# Mutating a minibinder against a Paracoccus acyl-CoA thioesterase

The target is a YbgC/FadM family acyl-CoA thioesterase from Paracoccus.

Target sequence: MHLKPPPQDGHGFTQTYRIYYADTDAGGIVYHSKYLEFAERSRSELLRHVGYPLVSPNGEQFVARNADIAWQRPACLDDLIACTSSVISIRGASVRIRHVFRKENQVLVRIEIELAHINKSMKPARIPPALVEAFLPYLEPGTPG

Starting binder sequence: MPNYYMTFRNAPTPEEAEKEMKKLVKEIRKKFPPKDYKLVAKIEPMRFLGRKYYAVIVYVERR

In silico complex, binder last:
Amino acid sequence: MHLKPPPQDGHGFTQTYRIYYADTDAGGIVYHSKYLEFAERSRSELLRHVGYPLVSPNGEQFVARNADIAWQRPACLDDLIACTSSVISIRGASVRIRHVFRKENQVLVRIEIELAHINKSMKPARIPPALVEAFLPYLEPGTPG
Amino acid sequence: MPNYYMTFRNAPTPEEAEKEMKKLVKEIRKKFPPKDYKLVAKIEPMRFLGRKYYAVIVYVERR
Repeated sequence: MHLKPPPQDGHGFTQTYRIYYADTDAGGIVYHSKYLEFAERSRSELLRHVGYPLVSPNGEQFVARNADIAWQRPACLDDLIACTSSVISIRGASVRIRHVFRKENQVLVRIEIELAHINKSMKPARIPPALVEAFLPYLEPGTPG
Repeated sequence: MPNYYMTFRNAPTPEEAEKEMKKLVKEIRKKFPPKDYKLVAKIEPMRFLGRKYYAVIVYVERR
């Protein structure tokens, strides 16, 4: 298992998405809700990238506690967009993640989402130390952990 | 300022969801004045690990 270093010109993990018909509304632009789905997929690919299992054997998982989403520019059919995910902060049982969607150099959508780590009894569970360490390369500079 | 903005918060009961919605609408109107933005707020019942919760959603769109 090997962690990749963060990109040289930024702190984040990037996943690209091609926009298909199924992603667009009648007006030809990507559904606003689609960006939350893409962000979730990007978080899953980040976990895969760092070698952390998506299915926890002890029933622990991350759940969205709150989010803020700003749609600045739309994406359209056949666009190739990039979602860069970075860690704003890590607490004992929660993590705050930023997802920035871009087409080339233009920001399309910004998401900040707080994820609570919980056990099978729905109570806060400490994020495993190995996972905290795996997130550190993606921690934004100047942001308290 | 974006053309569209959404925020959501989870609440465990309908009563807490109503309180959170009122608080969140007040907060959002400060950042997104009614003169410039249309606002929609709603509470969506959701299921999570077999348990029910309520998503408080506030959405604004530039006029």

Every structure described here, and every gain, loss or absence of change in binding, is a computational estimate rather than a measurement.

## Round 1: Phe8Asn

What happens when Phe8, in the binder's first strand, becomes a small, polar asparagine?

Prediction: Binding is expected to stay about the same, and the starting design remains the parent. Phe8 lies against target Asn66 and Ala67, and its backbone hydrogen-bonds to that of Ala67. Asparagine keeps the backbone pairing and replaces the packing with a side-chain hydrogen bond to the Ala67 backbone. One interaction may compensate for the other.

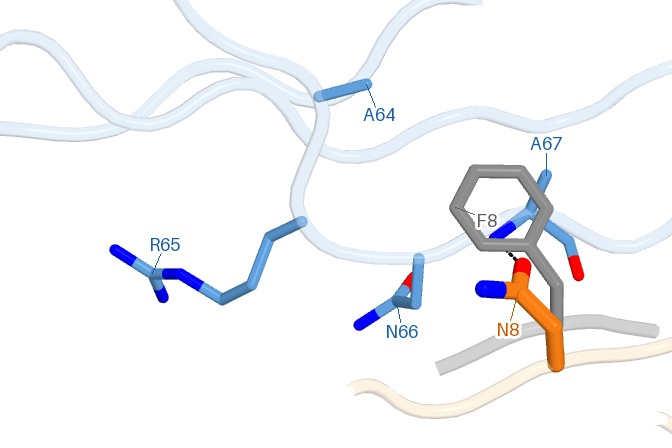
Phe8Asn, with the old side chain in gray, the new one in orange, and target Ala64, Arg65, Asn66 and Ala67 in blue. In every panel, a dashed line is a polar contact in that particular model; the text counts only contacts that most of the models share.

## Round 2: Tyr4Lys

How does a flexible, positively charged lysine compare with tyrosine at position 4 of the same binder strand?

Prediction: Predicted binding is essentially unchanged, so the parent stays. Like tyrosine, lysine rests against target His32 and Trp71 and pairs with the Trp71 backbone, although binder Met6 loses its packing against target Ile69. The hydrocarbon portion of lysine may be an adequate substitute for the ring.

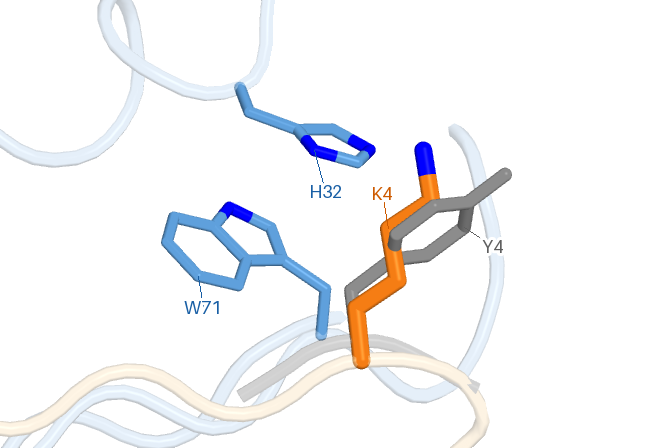
Tyr4Lys beside target His32 and Trp71.

## Round 3: Met6Val

What follows from replacing Met6, midway along the binder's first strand, with a short, branched valine?

Prediction: Predicted binding is weaker, and the mutation is dropped. Met6 pairs with the backbone of target Ile69 and fits against both Ile69 and Trp71. The valine variant cannot be placed reliably on the target, so its contacts are unknown. A plausible inference is that this hydrophobic patch suits methionine's reach and flexibility.

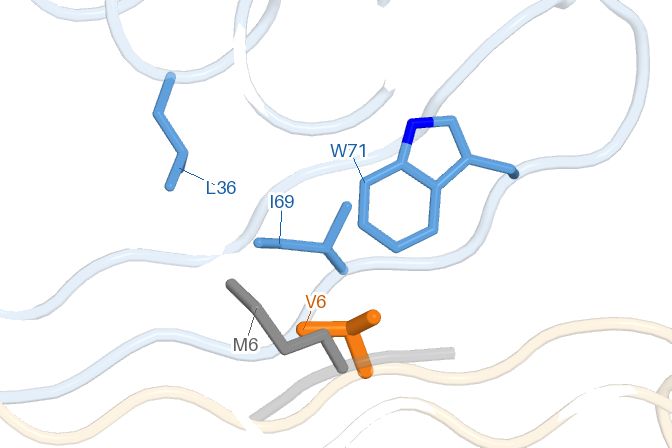
Met6Val with target Leu36, Ile69 and Trp71.

## Round 4: Tyr4His

What does histidine's smaller ring do in place of binder Tyr4?

Prediction: The variant is about level with the parent in predicted binding and is not kept. Histidine preserves the contacts with target His32 and Trp71, including the backbone pairing, while binder Met6 again loses its packing against target Ile69. Tyrosine, lysine and histidine all fare alike, which suggests a tolerant position.

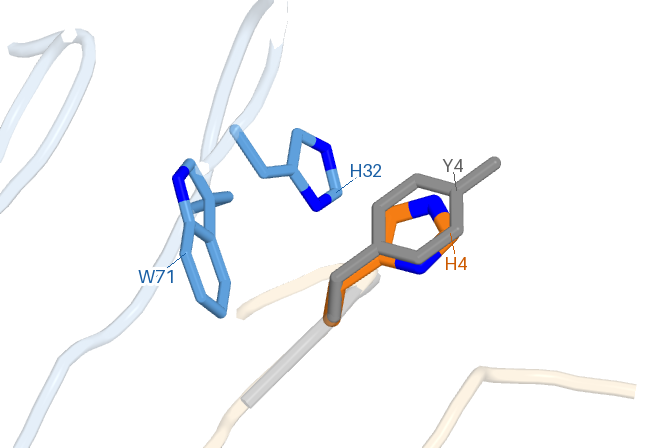
Tyr4His next to target His32 and Trp71.

## Round 5: Pro2Trp

Pro2 sits in the loop at the binder's N-terminus. How does a bulky tryptophan fare there?

Prediction: Tryptophan gives weaker predicted binding, so proline stays. In the parent, Pro2 leans on target Ala70; after the mutation, no dependable binding arrangement emerges. The large indole may be hard to accommodate, or proline's rigidity may help organize the start of the strand.

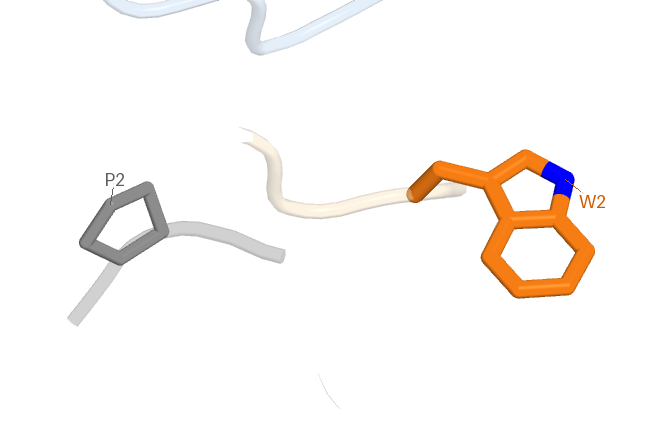
Pro2Trp, with the old binder overlaid on the new pose and no target residue near enough to draw.

## Round 6: Tyr5Ala

What is the effect of trimming Tyr5, in the binder's first strand, to alanine?

Prediction: There is little change in predicted binding, and the parent is retained. Tyr5 hydrogen-bonds to target Asp68 and lies across Asp68, Ile69 and Ala70, whereas alanine only grazes Ile69, Ala70 and Trp71. The lost contacts do not explain the neutral result. A side chain can evidently look well engaged and still contribute little overall.

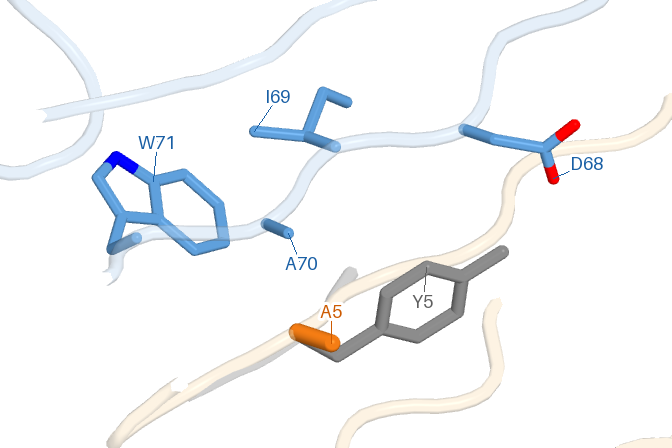
Tyr5Ala with target Asp68, Ile69, Ala70 and Trp71.

## Round 7: Phe48Trp

In the binder's second strand, what comes of enlarging Phe48 to tryptophan?

Prediction: Predicted binding holds steady, and Phe48 stays. Phenylalanine contacts target Val63, and the larger ring reaches Ile118 as well. These hydrophobic residues appear to accept either aromatic side chain, with no clear reward for the added contact.

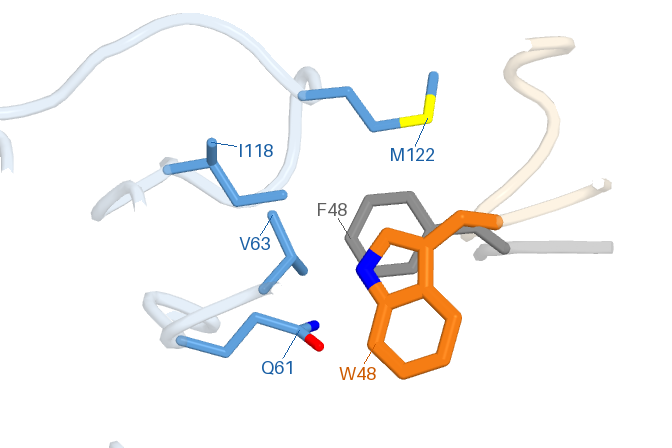
Phe48Trp among target Gln61, Val63, Ile118 and Met122.

## Round 8: Phe8Leu

How does leucine, hydrophobic but not aromatic, compare with binder Phe8?

Prediction: Predicted binding is stronger, and this variant becomes the parent. Leucine keeps the backbone hydrogen bond with target Ala67 but lacks the ring's packing against Asn66 and Ala67. Binder Leu49 also loses its contact with target Met122. These losses do not account for the gain; perhaps leucine fits more easily beside the paired strands while keeping a hydrophobic character that asparagine lacks.

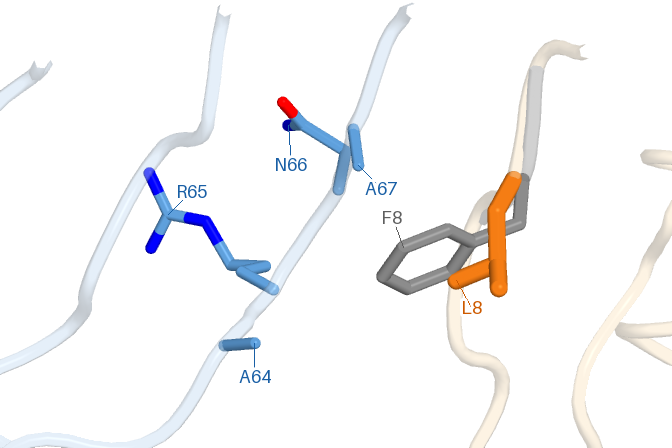
Phe8Leu alongside target Ala64, Arg65, Asn66 and Ala67.

## Round 9: Met6Ile

With Leu8 in place, what happens when binder Met6 becomes the similarly sized isoleucine?

Prediction: The result is weaker predicted binding, so methionine is retained. Isoleucine keeps the backbone pairing with target Ile69 and still touches Ile69 and Trp71, but binder Tyr59 loses its contact with Trp71. Both isoleucine and valine branch next to the backbone, and both fare worse. The site may therefore want a long, unbranched side chain rather than just any hydrophobic one.

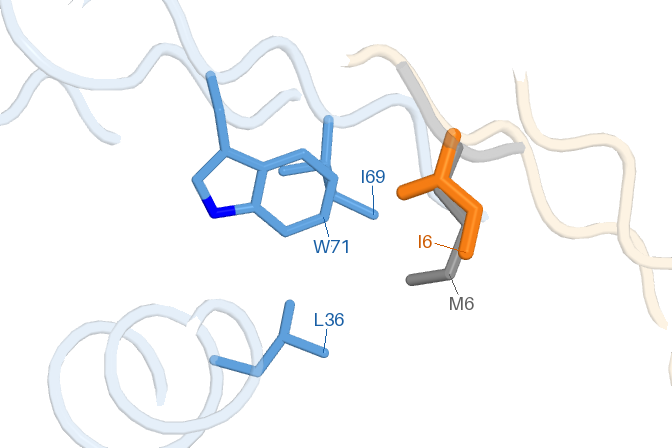
Met6Ile with target Leu36, Ile69 and Trp71.

## Round 10: Arg51Leu

What does exchanging charged Arg51 for leucine do in the binder's third strand?

Prediction: Binding is predicted to be much as before, and the parent stands. Both side chains sit against target Met122. Elsewhere, binder Leu49 regains its contact with Met122, while binder Tyr59 loses its contact with target Trp71. A positive charge seems unnecessary at position 51 in this parent.

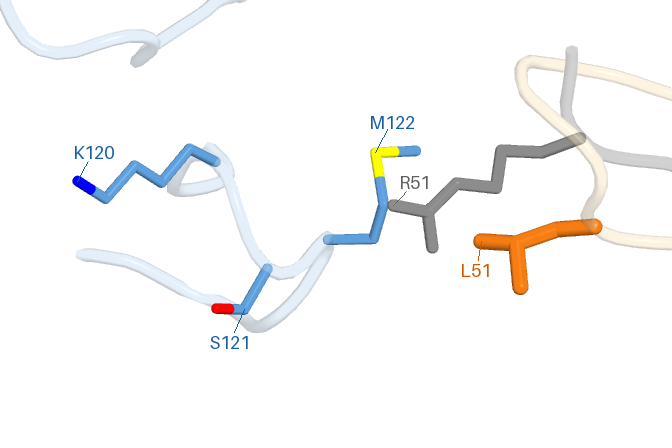
Arg51Leu near target Lys120, Ser121 and Met122.

## Round 11: Leu49Val

Leu49 lies in the loop between the binder's second and third strands. What if it is shortened to valine?

Prediction: No clear difference appears in predicted binding, and valine is not adopted. Leu49 only brushes target Gln61, whereas valine settles against Met122. Touching Met122 from this position is apparently not enough to make a difference.

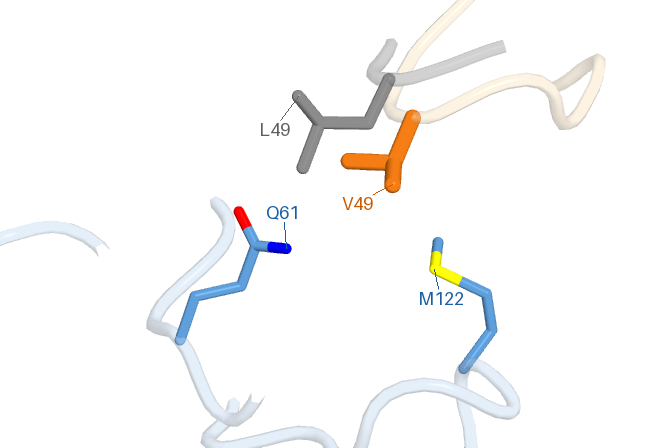
Leu49Val with target Gln61 and Met122.

## Round 12: Leu49Arg

How does a long, charged arginine fare at the same binder loop position?

Prediction: Arginine makes predicted binding stronger and joins Leu8 in the new parent. In place of leucine's glancing contact with target Gln61, Arg49 lies against Met122, and binder Phe48 now reaches Met122 too. Since valine also contacts Met122, the advantage may come from arginine's longer chain or from the added involvement of Phe48. No salt bridge appears, so the role of the charge is unclear.

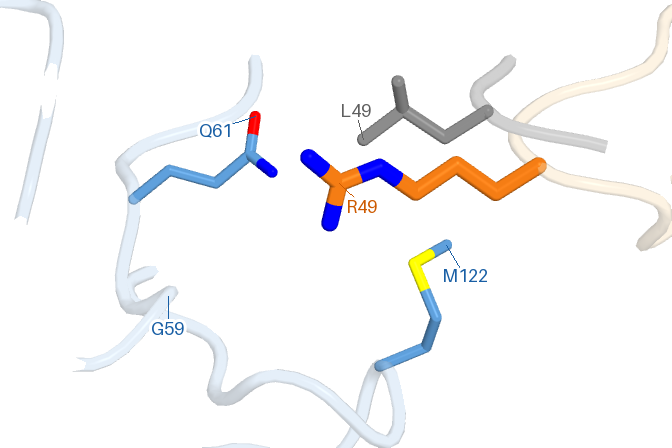
Leu49Arg, with the old binder overlaid on the new pose, near target Gly59, Gln61 and Met122.

## Round 13: Leu8Phe

Now that the binder carries Arg49, what is the effect of returning Leu8 to phenylalanine?

Prediction: With the ring restored, predicted binding is weaker, and Leu8 stays. Phenylalanine keeps the backbone pairing with target Ala67 and again presses against Asn66 and Ala67. Binder Tyr5 and Thr7 gain packing against target Asp68, and Thr7 gains a hydrogen bond to the Ala67 backbone while binder Arg9 loses one. That loss may matter, but the firmer lesson is that leucine is favored over phenylalanine in both backgrounds despite making less contact.

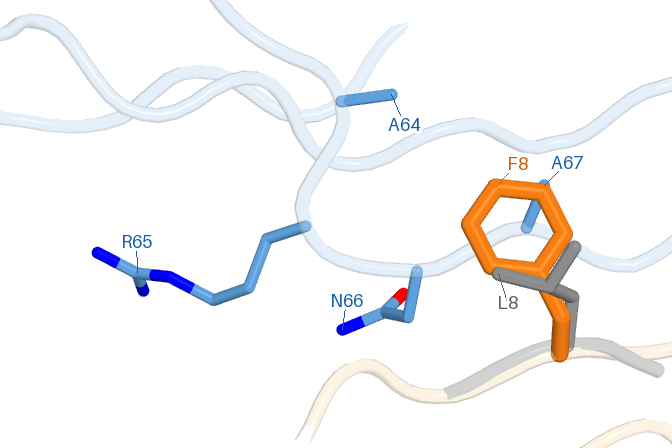
Leu8Phe beside target Ala64, Arg65, Asn66 and Ala67.

## Round 14: Asn3Asp

What happens when Asn3, at the start of the binder's first strand, becomes a negatively charged aspartate?

Prediction: Predicted binding is about the same, leaving the parent as it is. Either residue forms a backbone hydrogen bond with target Trp71. Because this interaction uses main-chain atoms, it is probably insensitive to a swap between side chains of similar shape.

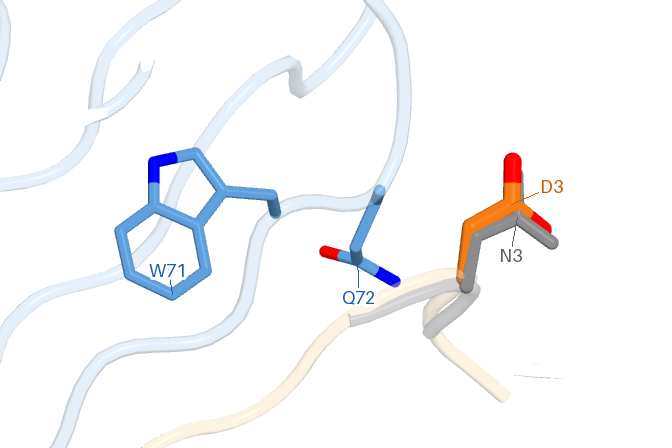
Asn3Asp with target Trp71 and Gln72.

## Round 15: Thr7Ser

Serine keeps threonine's hydroxyl but lacks its methyl group. How does it compare at position 7 of the binder's first strand?

Prediction: Stronger predicted binding makes the serine variant the new parent. Both residues hydrogen-bond to target Asp68, whose carboxylate is a natural partner for a hydroxyl, while binder Tyr5 loses its own hydrogen bond to Asp68. The contacts offer no direct explanation for the gain, though the unbranched serine may orient its hydroxyl more freely.

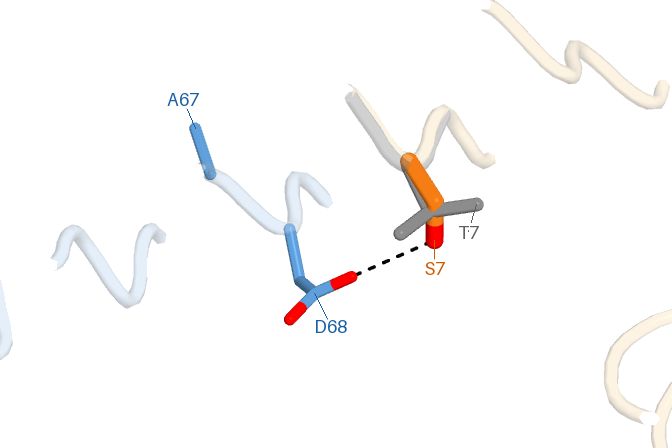
Thr7Ser next to target Ala67 and Asp68.

## Round 16: Ala11Gln

Farther along the binder's first strand, what follows from replacing Ala11 with a longer, polar glutamine?

Prediction: Binding is predicted to be stronger, and Gln11 is carried forward. Neither residue makes a lasting contact with the target. Elsewhere, binder Phe48 gains a contact with target Gln61, and binder Asn10 loses a hydrogen bond to the backbone of target Arg65. The benefit may be indirect, perhaps a small change in how the binder sits, but the contacts do not establish a cause.

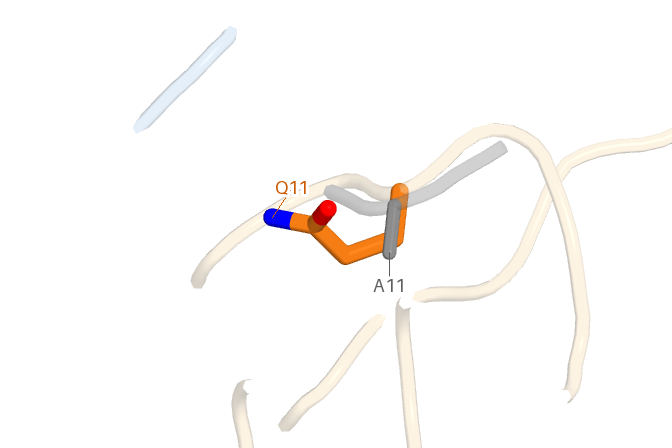
Ala11Gln, with no target residue close enough to be shown.

## Round 17: Asn3Asp

How does aspartate at binder position 3 fare in a parent that now includes Ser7 and Gln11?

Prediction: The mutation leaves predicted binding roughly where it was and is not kept. Asn3 pairs with the backbone of target Trp71, whereas aspartate this time makes only a faint contact with it. The strand may tolerate some loosening at this end.

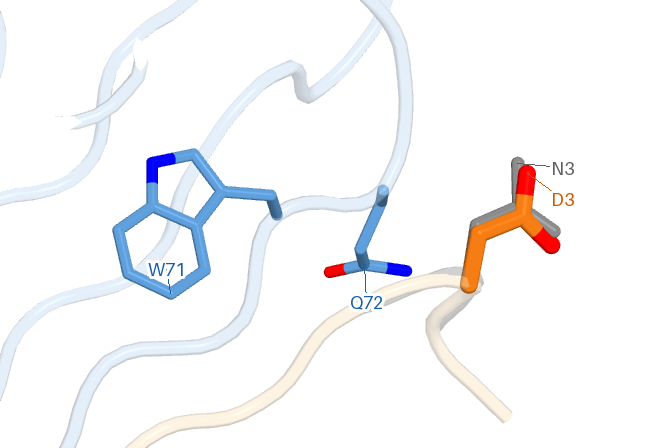
Asn3Asp near target Trp71 and Gln72.

## The final design: Thr7Ser + Phe8Leu + Ala11Gln + Leu49Arg

The best design overall is the parent established in round 16. Its predicted binding is far stronger than that of the starting design, and its interface is modelled with confidence.

Final binder sequence: MPNYYMSLRNQPTPEEAEKEMKKLVKEIRKKFPPKDYKLVAKIEPMRFRGRKYYAVIVYVERR

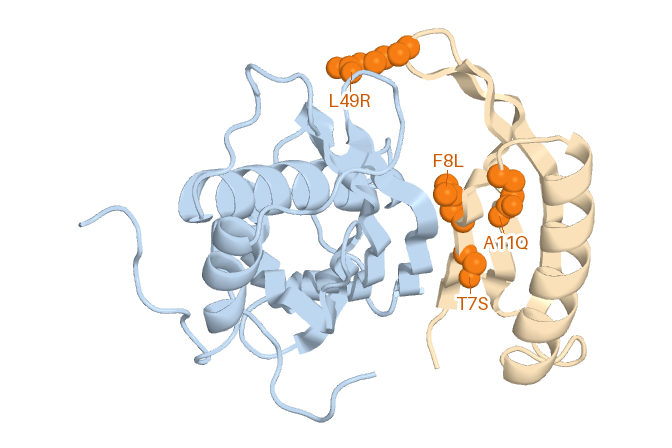
The whole final complex, with the target in pale blue, the binder in pale orange, and the side chains changed by Thr7Ser + Phe8Leu + Ala11Gln + Leu49Arg as orange spheres.

## What this target wants from a binder

The predictions favor a binder strand paired with the target strand that runs from Ala64 to Trp71. Backbone hydrogen bonds join binder Asn3 and Tyr4 to target Trp71, binder Met6 to target Ile69, binder Leu8 to target Ala67, and binder Asn10 to target Arg65.

Along this binder strand, they favor flexible methionine at position 6 against target Trp71, serine at 7 for a hydrogen bond to target Asp68, and leucine at 8. Glutamine is preferred to alanine at 11, though it has no steady target contact. Binder Arg9 forms a salt bridge with Asp68, but neither it nor Asn10 is varied, so their side-chain requirements remain untested.

A second patch centers on target Met122, which meets binder Phe48, Arg49 and Arg51, with Phe48 also covering target Gln61 and Val63. Arginine is favored over leucine or valine at 49. Binder positions 48 and 51 tolerate the substitutions tried, as do 3, 4 and 5.

The predictions argue against valine or isoleucine at binder position 6, tryptophan in place of Pro2, and a return to phenylalanine at 8. They also caution against choosing a larger side chain just because it touches more of the target: at positions 8 and 48, the extra contact brings no stronger predicted binding.